# Changing an antibody Fv against a phosphopantetheine-binding protein

The target is a phosphopantetheine-binding protein from Xanthomonadaceae, and the binder is an antibody Fv. H: marks its heavy chain and L: its light chain, each numbered sequentially from its first residue.

Target sequence: MSEDIGTIINSFIANYAGVPAESLADPDVRLDSLNIDSLGVVELLFDIEEKYAVHIDDPLQLKDLTLQELHAMVAELIERKAAEIPPAETIASAVSAGTAPAQV

Starting binder: VH: QVQLQQPGSELVRPGASVKLSCKASGYSVDSLFLHWVKQRPGQGLEWIGNIFSKYNIINYNEKFKRKATLTVDTSSNTAYMELSSLTSEDSAVYFCTVMDEQYWGQGTSVTVSS VL: DVVMTQTPLSLPVSLGDQASISCRSSQSLVISNGNTFLHWYLQKPGQSPKLLIYKASNRYSGVPDRFSGSGSGTDFTLKISRVEAEDLGVYFCSQDLKRPYTFGGGTKLEIK

This is the structural model for those sequences.
């Protein structure tokens, strides 16, 4: 049952690049080889952030990734998020009310 | 102004290891791919690998996978390449580079003395 | 690995001559949208390589217009319309479409 992160990410890429998913079978293809403009890169990464609840810094710096590297980056971000202990929803509400510092 | 600073030379013994440094200034060394390239005298350029340490992305040319280890120390803003089990074939100039932005170190000349 | 073959290995010229350097790759470097992952570098003695031409035909910032790149697929050419003393050095083609990234063997441009 492991849904392949690469398959899901490639479906987003196919949508923004306007290419068939079959053209994304080579994992060494670079993102900037897919004729996605800067806006499309930002929107792609926003969809990935939304799908996996992760944060991606400096999205325009990432257009040089290969498809395999993008998949690995997202997998790493998911793993880091799982390893962090985010504030409980109650703690987040208390922080908003009391202006206490966020967790370290 | 982005700069990559490398020591000019390293003299090492066969069988030893050496850790080559590449100190970045003007950007955070973990925020871009940093590449390492080998050049032997009178020969072409060989891509060793790259590292994007913010995202734990490390890639090696298979030829160098058992020779080189790439790391980054964000506290010193310095990338490192360790070369192990040195032989005379490892005598070369080694460059670090942010290829996408076209910043190159000046290269470190490694000499493995027999 | 993608093999990059440059010719000639040595190119003696007089100042003011046109120079032409060939690079052939063992696989196509052009993808379906037309982007080409072939680049040209110049390395002057004692220096690091400097990018001249990216994606087959685009001059990098600050590169004089006497440099031009052409070609497609597996066959590429760098031309220098009038060689100047500052153009002397070793020229490399490179590909970054597929890992490991690879370079041609180099072409030494030198004065006769």
């Amino acid at each position: 049952m492991s849904e392949d992160i690469g398959t899901i990410i490639n479906s987003f890429i196919a949508n923004y690049a306007g290419v068939p998913a079959e053209s994304l079978a080579d994992p060494d293809v670079r993102l900037d080889s897919l004729n996605i403009d800067s806006l499309g890169v930002v929107e792609l990464l926003f969809d990935i952030e939304e799908k996996y609840a992760v944060h991606i810094d400096d999205p325009l710096q990432l257009k040089d990734l290969t498809l395999q590297e993008l998949h690995a980056m997202v997998a790493e971000l998911i793993e880091r998020k799982a390893a962090e202990i985010p504030p409980a929803e109650t703690i987040a509400s208390a922080v908003s009310a009391g202006t206490a510092p966020a967790q370290v | 102004q982005v700069q990559l600073q490398q020591p000019g030379s390293e003299l090492v013994r066969p069988g030893a290891s050496v850790k080559l440094s590449c100190k970045a200034s003007g950007y955070s060394v973990d925020s871009l791919f940093l590449h390492w390239v080998k050049q032997r005298p009178g020969q072409g350029l060989e891509w060793i690998g790259n590292i994007f340490s913010k995202y734990n992305i490390i890639n090696y040319n298979e030829k160098f996978k058992r020779k080189a280890t790439l790391t980054v120390d964000t506290s010193s803003n310095t990338a490192y390449m360790e070369l192990s089990s040195l032989t005379s074939e490892d005598s070369a100039v080694y460059f670090c580079t942010v290829m996408d932005e076209q910043y190159w170190g000046q290269g470190t000349s490694v000499t493995v003395s027999s | 690995d993608v093999v990059m073959t440059q010719t000639p290995l040595s190119l003696p010229v007089s100042l003011g001559d046109q120079a032409s350097i060939s690079c052939r790759s063992s696989q196509s470097l052009v993808i379906s949208n037309g982007n080409t992952f072939l680049h040209w570098y110049l390395q002057k003695p004692g220096q690091s390589p400097k990018l001249l031409i990216y994606k087959a035909s685009n001059r990098y910032s600050g590169v004089p217009d006497r440099f031009s790149g052409s070609g497609s697929g597996t066959d590429f050419t760098l031309k220098i319309s009038r060689v100047e003393a500052e153009d002397l050095g070793v020229y490399f083609c490179s590909q970054d479409l597929k890992r490991p990234y690879t370079f041609g063997g180099g072409t030494k441009l030198e004065i006769k």

Structures and outcomes alike are computed here: predicted interfaces were scored, and no affinity was measured.

1. The first variant combined H:Asn50Lys + L:Lys55Tyr + L:Lys98Asn. In the starting design, H:Asn50, in the second heavy-chain loop, had no steady contact with the target. L:Lys55, in the second light-chain loop, only brushed target Asp32. L:Lys98, in the third light-chain loop, formed a salt bridge with target Asp26. Upon this triple change, the complex with the target was predicted to form less readily, so the starting design remained the best. The model gave no reliable placement for the new side chains. One likely factor is that asparagine, being neutral, cannot replace the charge pairing of L:Lys98, though the three changes were not separated.

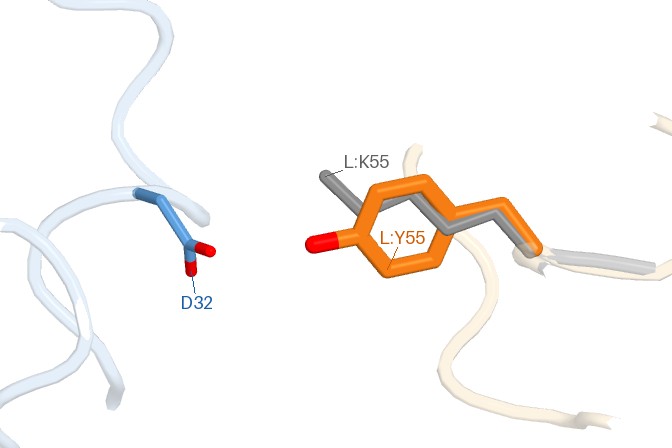
Close-up of L:Lys55Tyr near target Asp32, laid onto the earlier pose, with the old side chain gray, the new one orange and the target's residues blue. These views use one predicted model apiece and draw its polar contacts as dashes; the discussion ignores those that don't recur across predictions.

2. The second variant carried H:Ser53Arg + L:Asp96Asn. H:Ser53, in the second heavy-chain loop, had grazed target Arg80, while L:Asp96, in the third light-chain loop, held target Arg30 in a salt bridge. It is this pair whose modelled consequences are reported here: binding worsened, and neither change was kept. The new contacts could not be read with any certainty. Both changes plausibly hurt on charge grounds, since one brought a positive side chain towards target Arg80 and the other removed the negative partner of target Arg30.

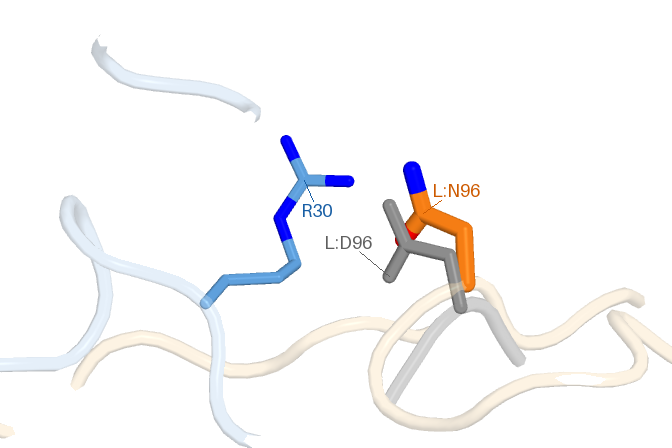
Close-up of L:Asp96Asn beside target Arg30.

3. Next came L:Phe37Leu + L:Asp96Gln. L:Phe37, in the first light-chain loop, lay against target Arg30 and Ser33, and L:Asp96 again supplied the salt bridge to Arg30. Under these two changes, predicted affinity for the target went down, and the best design so far stood unaltered. The model was too unsure of the complex to show what replaced the old contacts. Glutamine is longer than asparagine but just as neutral, so loss of the charge pair may again have contributed. Leucine also gave up the aromatic ring, and the two effects cannot be told apart.

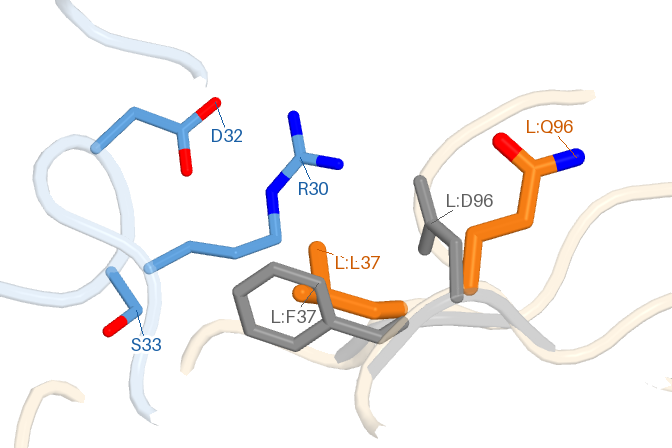
Close-up of L:Phe37Leu and L:Asp96Gln, laid onto the earlier pose, with target Arg30, Asp32 and Ser33.

4. This variant joined H:Leu32Tyr + H:Tyr55Glu. H:Leu32, in the first heavy-chain loop, rested on target Gln61. H:Tyr55, in the second, used its side chain to hydrogen-bond the backbone of target Asp57 and also covered Met73 and Leu77. Curator note: with both changes in place, the binder was expected to bind the target much worse, and both were dropped. No dependable new contacts emerged. Glutamate probably suited the site badly, having lost the ring that covered two hydrophobic residues and brought a negative charge close to target Asp57.

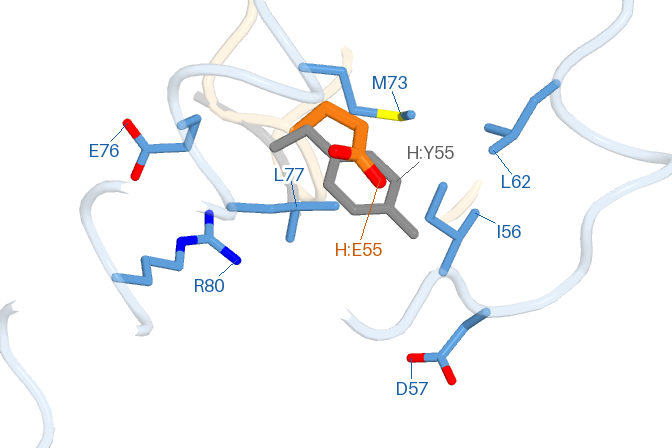
Close-up of H:Tyr55Glu, laid onto the earlier pose, with target Ile56, Asp57, Leu62, Met73, Glu76, Leu77 and Arg80.

5. The fifth variant held H:Tyr55Asn + L:Phe37Arg + L:Lys98Arg. The old residues were familiar: H:Tyr55 on target Asp57, Met73 and Leu77, L:Phe37 on Arg30 and Ser33, and L:Lys98 paired with Asp26. Upon this combination, the complex was predicted to form far less readily, and the starting design was still the one to build on. The replacement contacts were left unresolved. Asparagine is small and polar, a poor stand-in for tyrosine over Met73 and Leu77, and L:Phe37Arg placed a positive charge near target Arg30. Either could explain the drop.

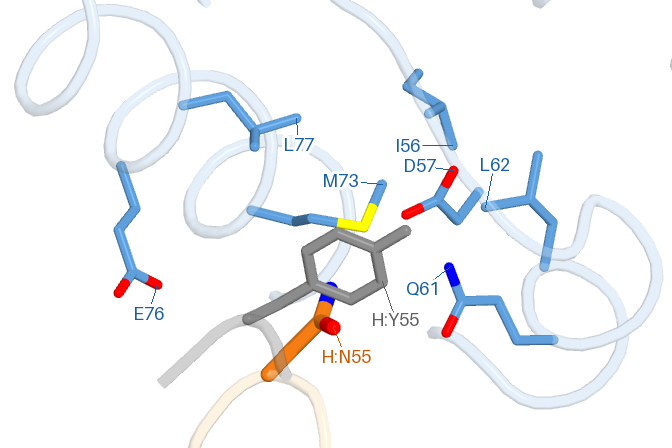
Close-up of H:Tyr55Asn with target Ile56, Asp57, Gln61, Leu62, Met73, Glu76 and Leu77.

6. Three heavy-chain changes followed: H:Leu32Gln + H:Asn56Asp + H:Asn59Lys. H:Leu32 touched target Gln61. H:Asn56 and H:Asn59, both in the second loop, hydrogen-bonded target Glu76 and Glu69 respectively. It is this trio whose computed effect was next in line: binding worsened greatly, and none of the three was carried forward. Where the new side chains settled is unclear. The plainest suspect is H:Asn56Asp, which set a negative charge opposite target Glu76, but the variant does not isolate it.

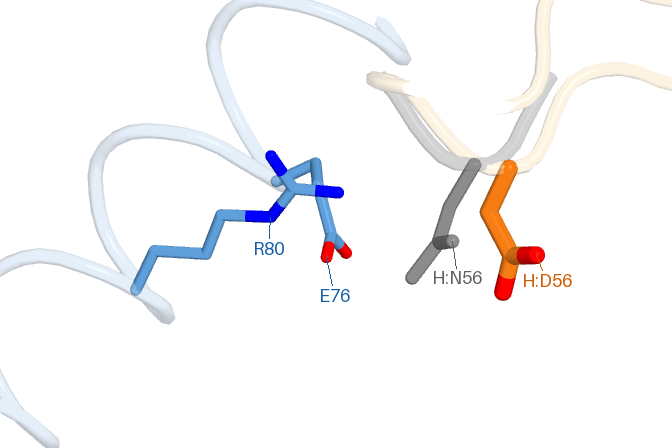
Close-up of H:Asn56Asp with target Glu76 and Arg80.

7. The seventh variant brought together H:Phe33Arg + H:Ile57Leu + L:Ser32Gly. H:Phe33, in the first heavy-chain loop, lay on target Leu65 and Glu69, and H:Ile57, in the second, lay on Glu69. L:Ser32, in the first light-chain loop, had no steady contact. Under these changes, predicted affinity for the target went up, and all three were carried forward. H:Arg33 now formed salt bridges with target Asp64 and Glu69, and H:Leu57 reached Met73 as well as Glu69. The binder also shifted, with L:Arg99 gaining Thr66 while H:Leu32 lost Gln61 and L:Asn33 lost its bond to Ser33. The new charge pairs are a likely reason for the gain, though the credit is shared.

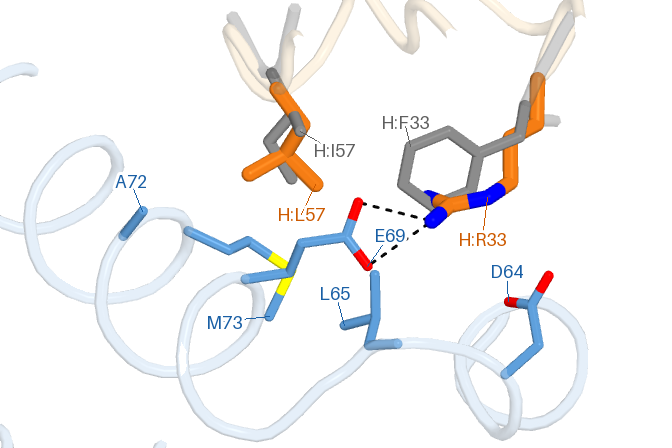
Close-up of H:Phe33Arg and H:Ile57Leu with target Asp64, Leu65, Glu69, Ala72 and Met73.

8. On that new best design, the next variant made L:Ile31Ser + L:Asn33Leu, both in the first light-chain loop. L:Ile31 sat against target Ser33, and L:Asn33 had only slight contact with target Asn35. Curator note: with the pair in place, the binder was predicted to bind the target better, and both changes were kept. L:Ser31 still touched Ser33, while L:Leu33 now covered target Asn35, Ile36 and Asp37. Nearby, L:Gly32 gained a backbone-to-backbone hydrogen bond with Ser33, and L:Lys98 spread onto Asp28 and Val29. Leucine's greasy side chain probably suited Ile36 better than asparagine did.

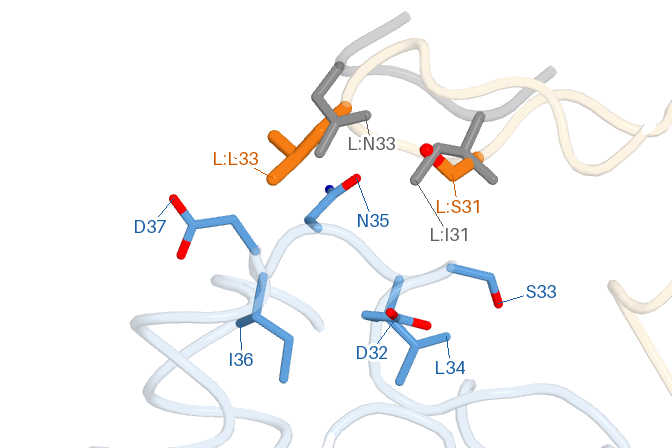
Close-up of L:Asn33Leu and L:Ile31Ser with target Asp32, Ser33, Leu34, Asn35, Ile36 and Asp37.

9. The ninth variant tried H:Asn56Asp + H:Leu57Ile + L:Leu33Asn. In the best design so far, H:Asn56 lay against target Glu76, H:Leu57 touched Glu69 and Met73, and L:Leu33 covered Asn35, Ile36 and Asp37. Upon these changes, the complex was predicted to form far less readily, so all three were rejected. H:Asp56 sat close to the like-charged Glu76, H:Ile57 no longer reached Met73, and L:Asn33 exchanged its contacts for Leu34 and a hydrogen bond to the backbone of Asp32. H:Tyr55 also lost its bond to Asp57. Repulsion at Glu76 is a reasonable partial explanation.

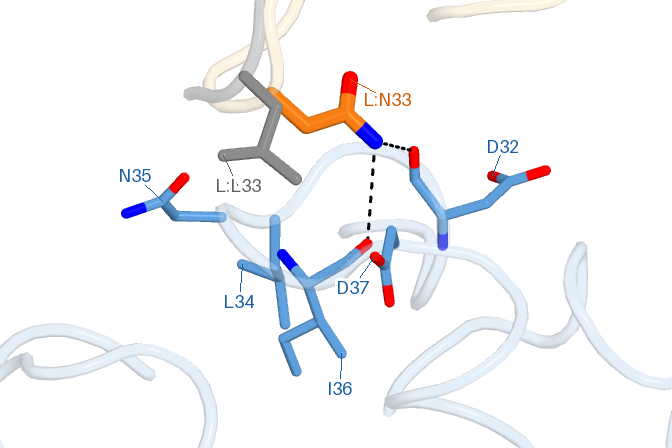
Close-up of L:Leu33Asn with target Asp32, Leu34, Asn35, Ile36 and Asp37.

10. This variant reversed three earlier changes at once: H:Arg33Phe + H:Leu57Ile + L:Gly32Ser. H:Arg33 held the salt bridges to target Asp64 and Glu69, H:Leu57 touched Glu69 and Met73, and L:Gly32 shared a backbone hydrogen bond with Ser33. It is this triple reversal whose modelled result came next: binding worsened sharply, and the best design so far kept its arginine, leucine and glycine. The prediction was too uncertain to trace new contacts. Phenylalanine has no charge to offer the two acidic residues, which may account for part of the fall.

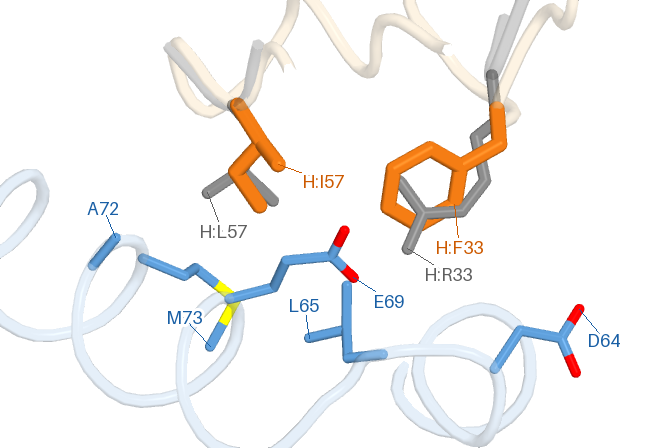
Close-up of H:Arg33Phe and H:Leu57Ile with target Asp64, Leu65, Glu69, Ala72 and Met73.

11. A smaller set followed, H:Leu57Ile + L:Lys98Tyr. H:Leu57 touched target Glu69 and Met73, while L:Lys98 paired with Asp26 and lay along Asp28 and Val29. Under the two changes, predicted affinity dropped a long way, and neither was adopted. The modelled complex was not firm enough to describe the tyrosine's surroundings. Losing a positive charge beside Asp26 and Asp28 is a likely cost, although the isoleucine may have added to it.

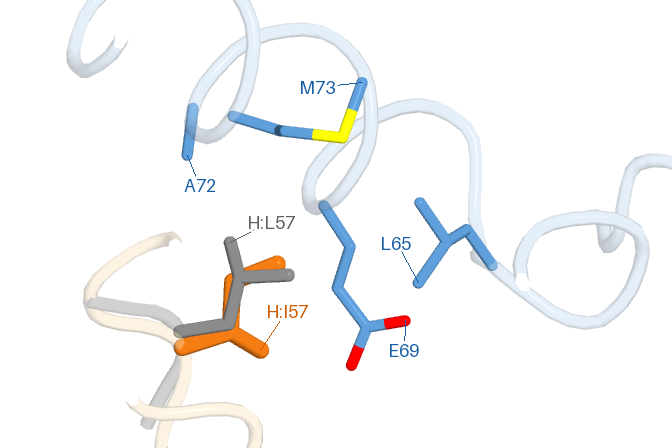
Close-up of H:Leu57Ile with target Leu65, Glu69, Ala72 and Met73.

12. The twelfth variant had H:Tyr55Glu + H:Leu57Tyr + L:Lys98Gly. H:Tyr55 bonded to the backbone of target Asp57 and covered Leu62, Met73 and Leu77. H:Leu57 touched Glu69 and Met73, and L:Lys98 kept its hold on Asp26, Asp28 and Val29. Curator note: with these in place, the binder was expected to bind the target much worse, and the design before it was retained. No trustworthy contacts could be assigned. Glutamate for tyrosine and glycine for lysine both made the binder less positive or more negative against an acidic surface, a probable but unseparated cause.

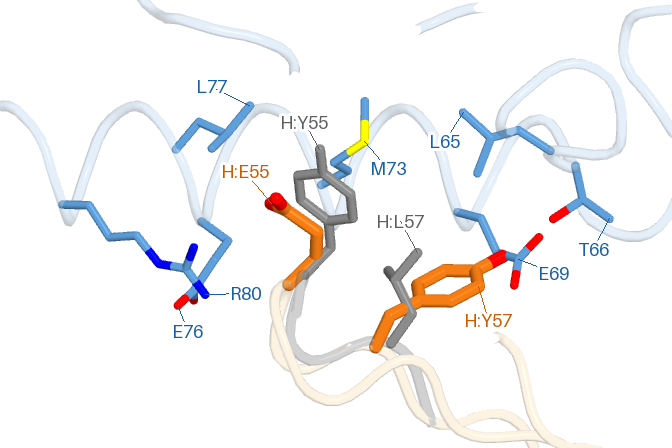
Close-up of H:Tyr55Glu and H:Leu57Tyr, laid onto the earlier pose, with target Leu65, Thr66, Glu69, Met73, Glu76, Leu77 and Arg80.

13. Next were H:Asn59Lys + L:Ser31Gln. H:Asn59 hydrogen-bonded target Glu69, and L:Ser31 sat against Ser33. Upon this pair, the complex was predicted to form less readily, and both were discarded. L:Gln31 actually gained contacts, with Val29, Ser33 and the backbone of Arg30, and H:Tyr27 and H:Ser31 each gained a hydrogen bond to Asp58. H:Lys59, however, hardly met Glu69, H:Leu57 lost Met73, and L:Leu33 lost Ile36 and Asp37. The lost hydrophobic contacts may have outweighed the new polar ones.

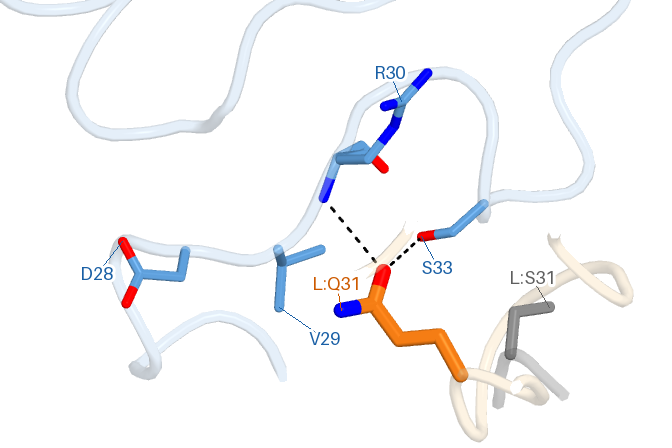
Close-up of L:Ser31Gln, with the old binder laid onto the new pose, near target Asp28, Val29, Arg30 and Ser33.

14. The following variant paired H:Arg33Ser + L:Leu97Gly. H:Arg33 bridged target Asp64 and Glu69, and L:Leu97, in the third light-chain loop, met Arg30 through a backbone-to-backbone hydrogen bond. It is these two changes whose computed outcome was then judged: binding worsened, and arginine and leucine stayed. H:Ser33 had no steady contact, whereas L:Gly97 preserved the backbone bond. L:Asp96 gained a backbone hydrogen bond to Arg30, but L:Gly32 lost its bond to Ser33. Serine is short and uncharged, so the missing salt bridges are a likely reason.

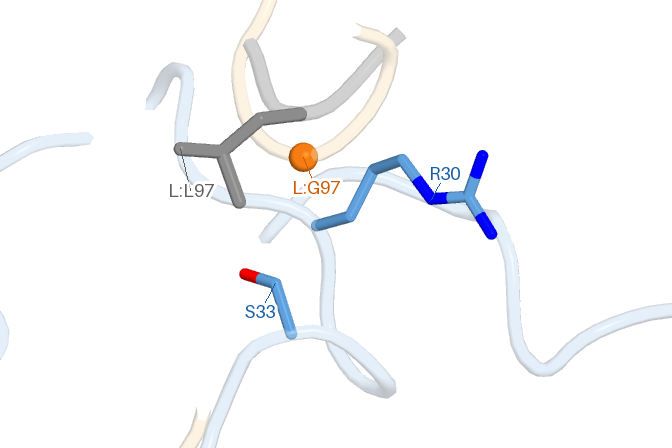
Close-up of L:Leu97Gly with target Arg30 and Ser33.

15. The fifteenth variant made H:Asp30Thr + H:Phe52Leu + L:Ser31Gly. H:Asp30, in the first heavy-chain loop, had no steady contact. H:Phe52, in the second, lay on target Leu62, and L:Ser31 lay on Ser33. Under these changes, predicted affinity for the target went up, and all three joined the best design so far. The contacts do not explain it: H:Leu52 and L:Gly31 touched their old partners only lightly, H:Thr30 touched nothing steadily, and H:Asn59 lost some contact with Glu69. Removing the negative charge of H:Asp30 near an acidic target may have helped, but that is a guess.

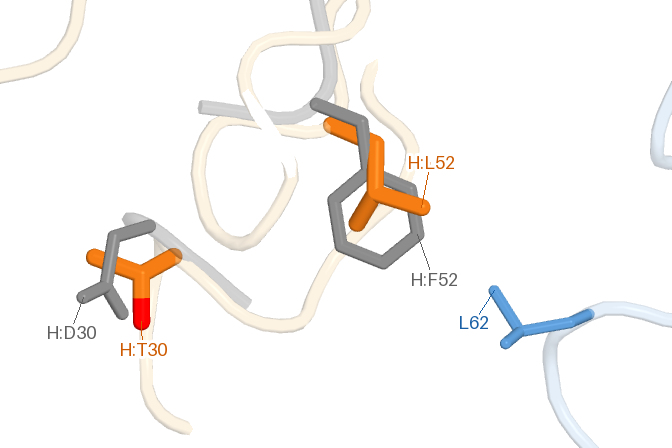
Close-up of H:Phe52Leu and H:Asp30Thr with target Leu62.

16. The last variant combined H:Leu52Trp + H:Glu101Asp + L:Thr36Ser. H:Leu52 grazed target Leu62, while H:Glu101, in the third heavy-chain loop, and L:Thr36, in the first light-chain loop, had no steady contact. Curator note: with all three in place, the binder was predicted to bind the target far worse, so none was kept. H:Trp52 did cover Leu62 and Leu65, and H:Arg33 also gained Leu65. Yet H:Tyr55 lost Leu62 and H:Leu57 lost Met73. The bulky tryptophan may have crowded its neighbors.

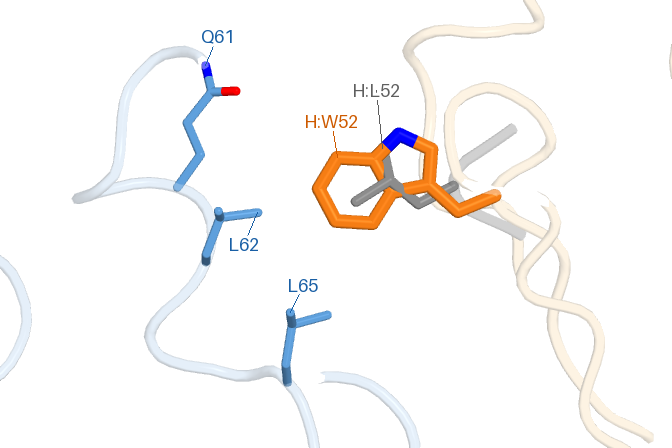
Close-up of H:Leu52Trp with target Gln61, Leu62 and Leu65.

The overall best was therefore the fifteenth variant, predicted to bind far better than the start. It carries H:Asp30Thr, H:Phe33Arg, H:Phe52Leu, H:Ile57Leu, L:Ile31Gly, L:Ser32Gly and L:Asn33Leu.

Final binder: VH: QVQLQQPGSELVRPGASVKLSCKASGYSVTSLRLHWVKQRPGQGLEWIGNILSKYNLINYNEKFKRKATLTVDTSSNTAYMELSSLTSEDSAVYFCTVMDEQYWGQGTSVTVSS VL: DVVMTQTPLSLPVSLGDQASISCRSSQSLVGGLGNTFLHWYLQKPGQSPKLLIYKASNRYSGVPDRFSGSGSGTDFTLKISRVEAEDLGVYFCSQDLKRPYTFGGGTKLEIK

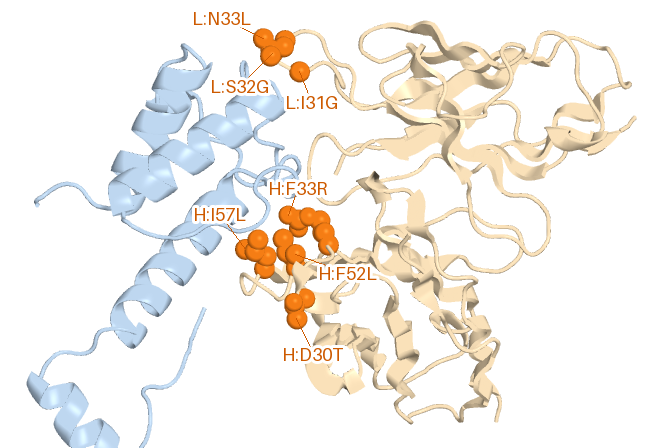
The whole final complex, with the target pale blue, the binder pale orange and the side chains that differ from the start shown as orange spheres.

What does this target want from a binder? The predictions favor positive side chains facing its acidic patches. Arginine at H:33 meets Asp64 and Glu69, and both phenylalanine and serine there accompanied worse predictions. Lysine at L:98 meets Asp26. Every replacement tried, even arginine, came in a losing variant, though always with other changes. Target Arg30 calls for the opposite charge, supplied by L:Asp96, and neither neutral substitute did well in company.

Between the charges, the predictions favor hydrophobic contact. H:Tyr55 covers Leu62, Met73 and Leu77 while bonding to the backbone of Asp57, and glutamate and asparagine both appeared in heavy losses. Leucine is favored at H:57 and L:33, and an aromatic ring at L:37, though no variant tested these alone. H:Asn56 and H:Asn59 are best left as asparagine: aspartate at H:56 risks repulsion from Glu76, and lysine at H:59 did not gain a firm hold on Glu69.

At H:52 the modest leucine fared better than tryptophan despite touching less, so more contact is not always a better prediction. H:Asp100 still sits near the like-charged Asp64 and was never changed, which leaves an open question. Because every variant mixed several changes, these lessons are leanings rather than proofs.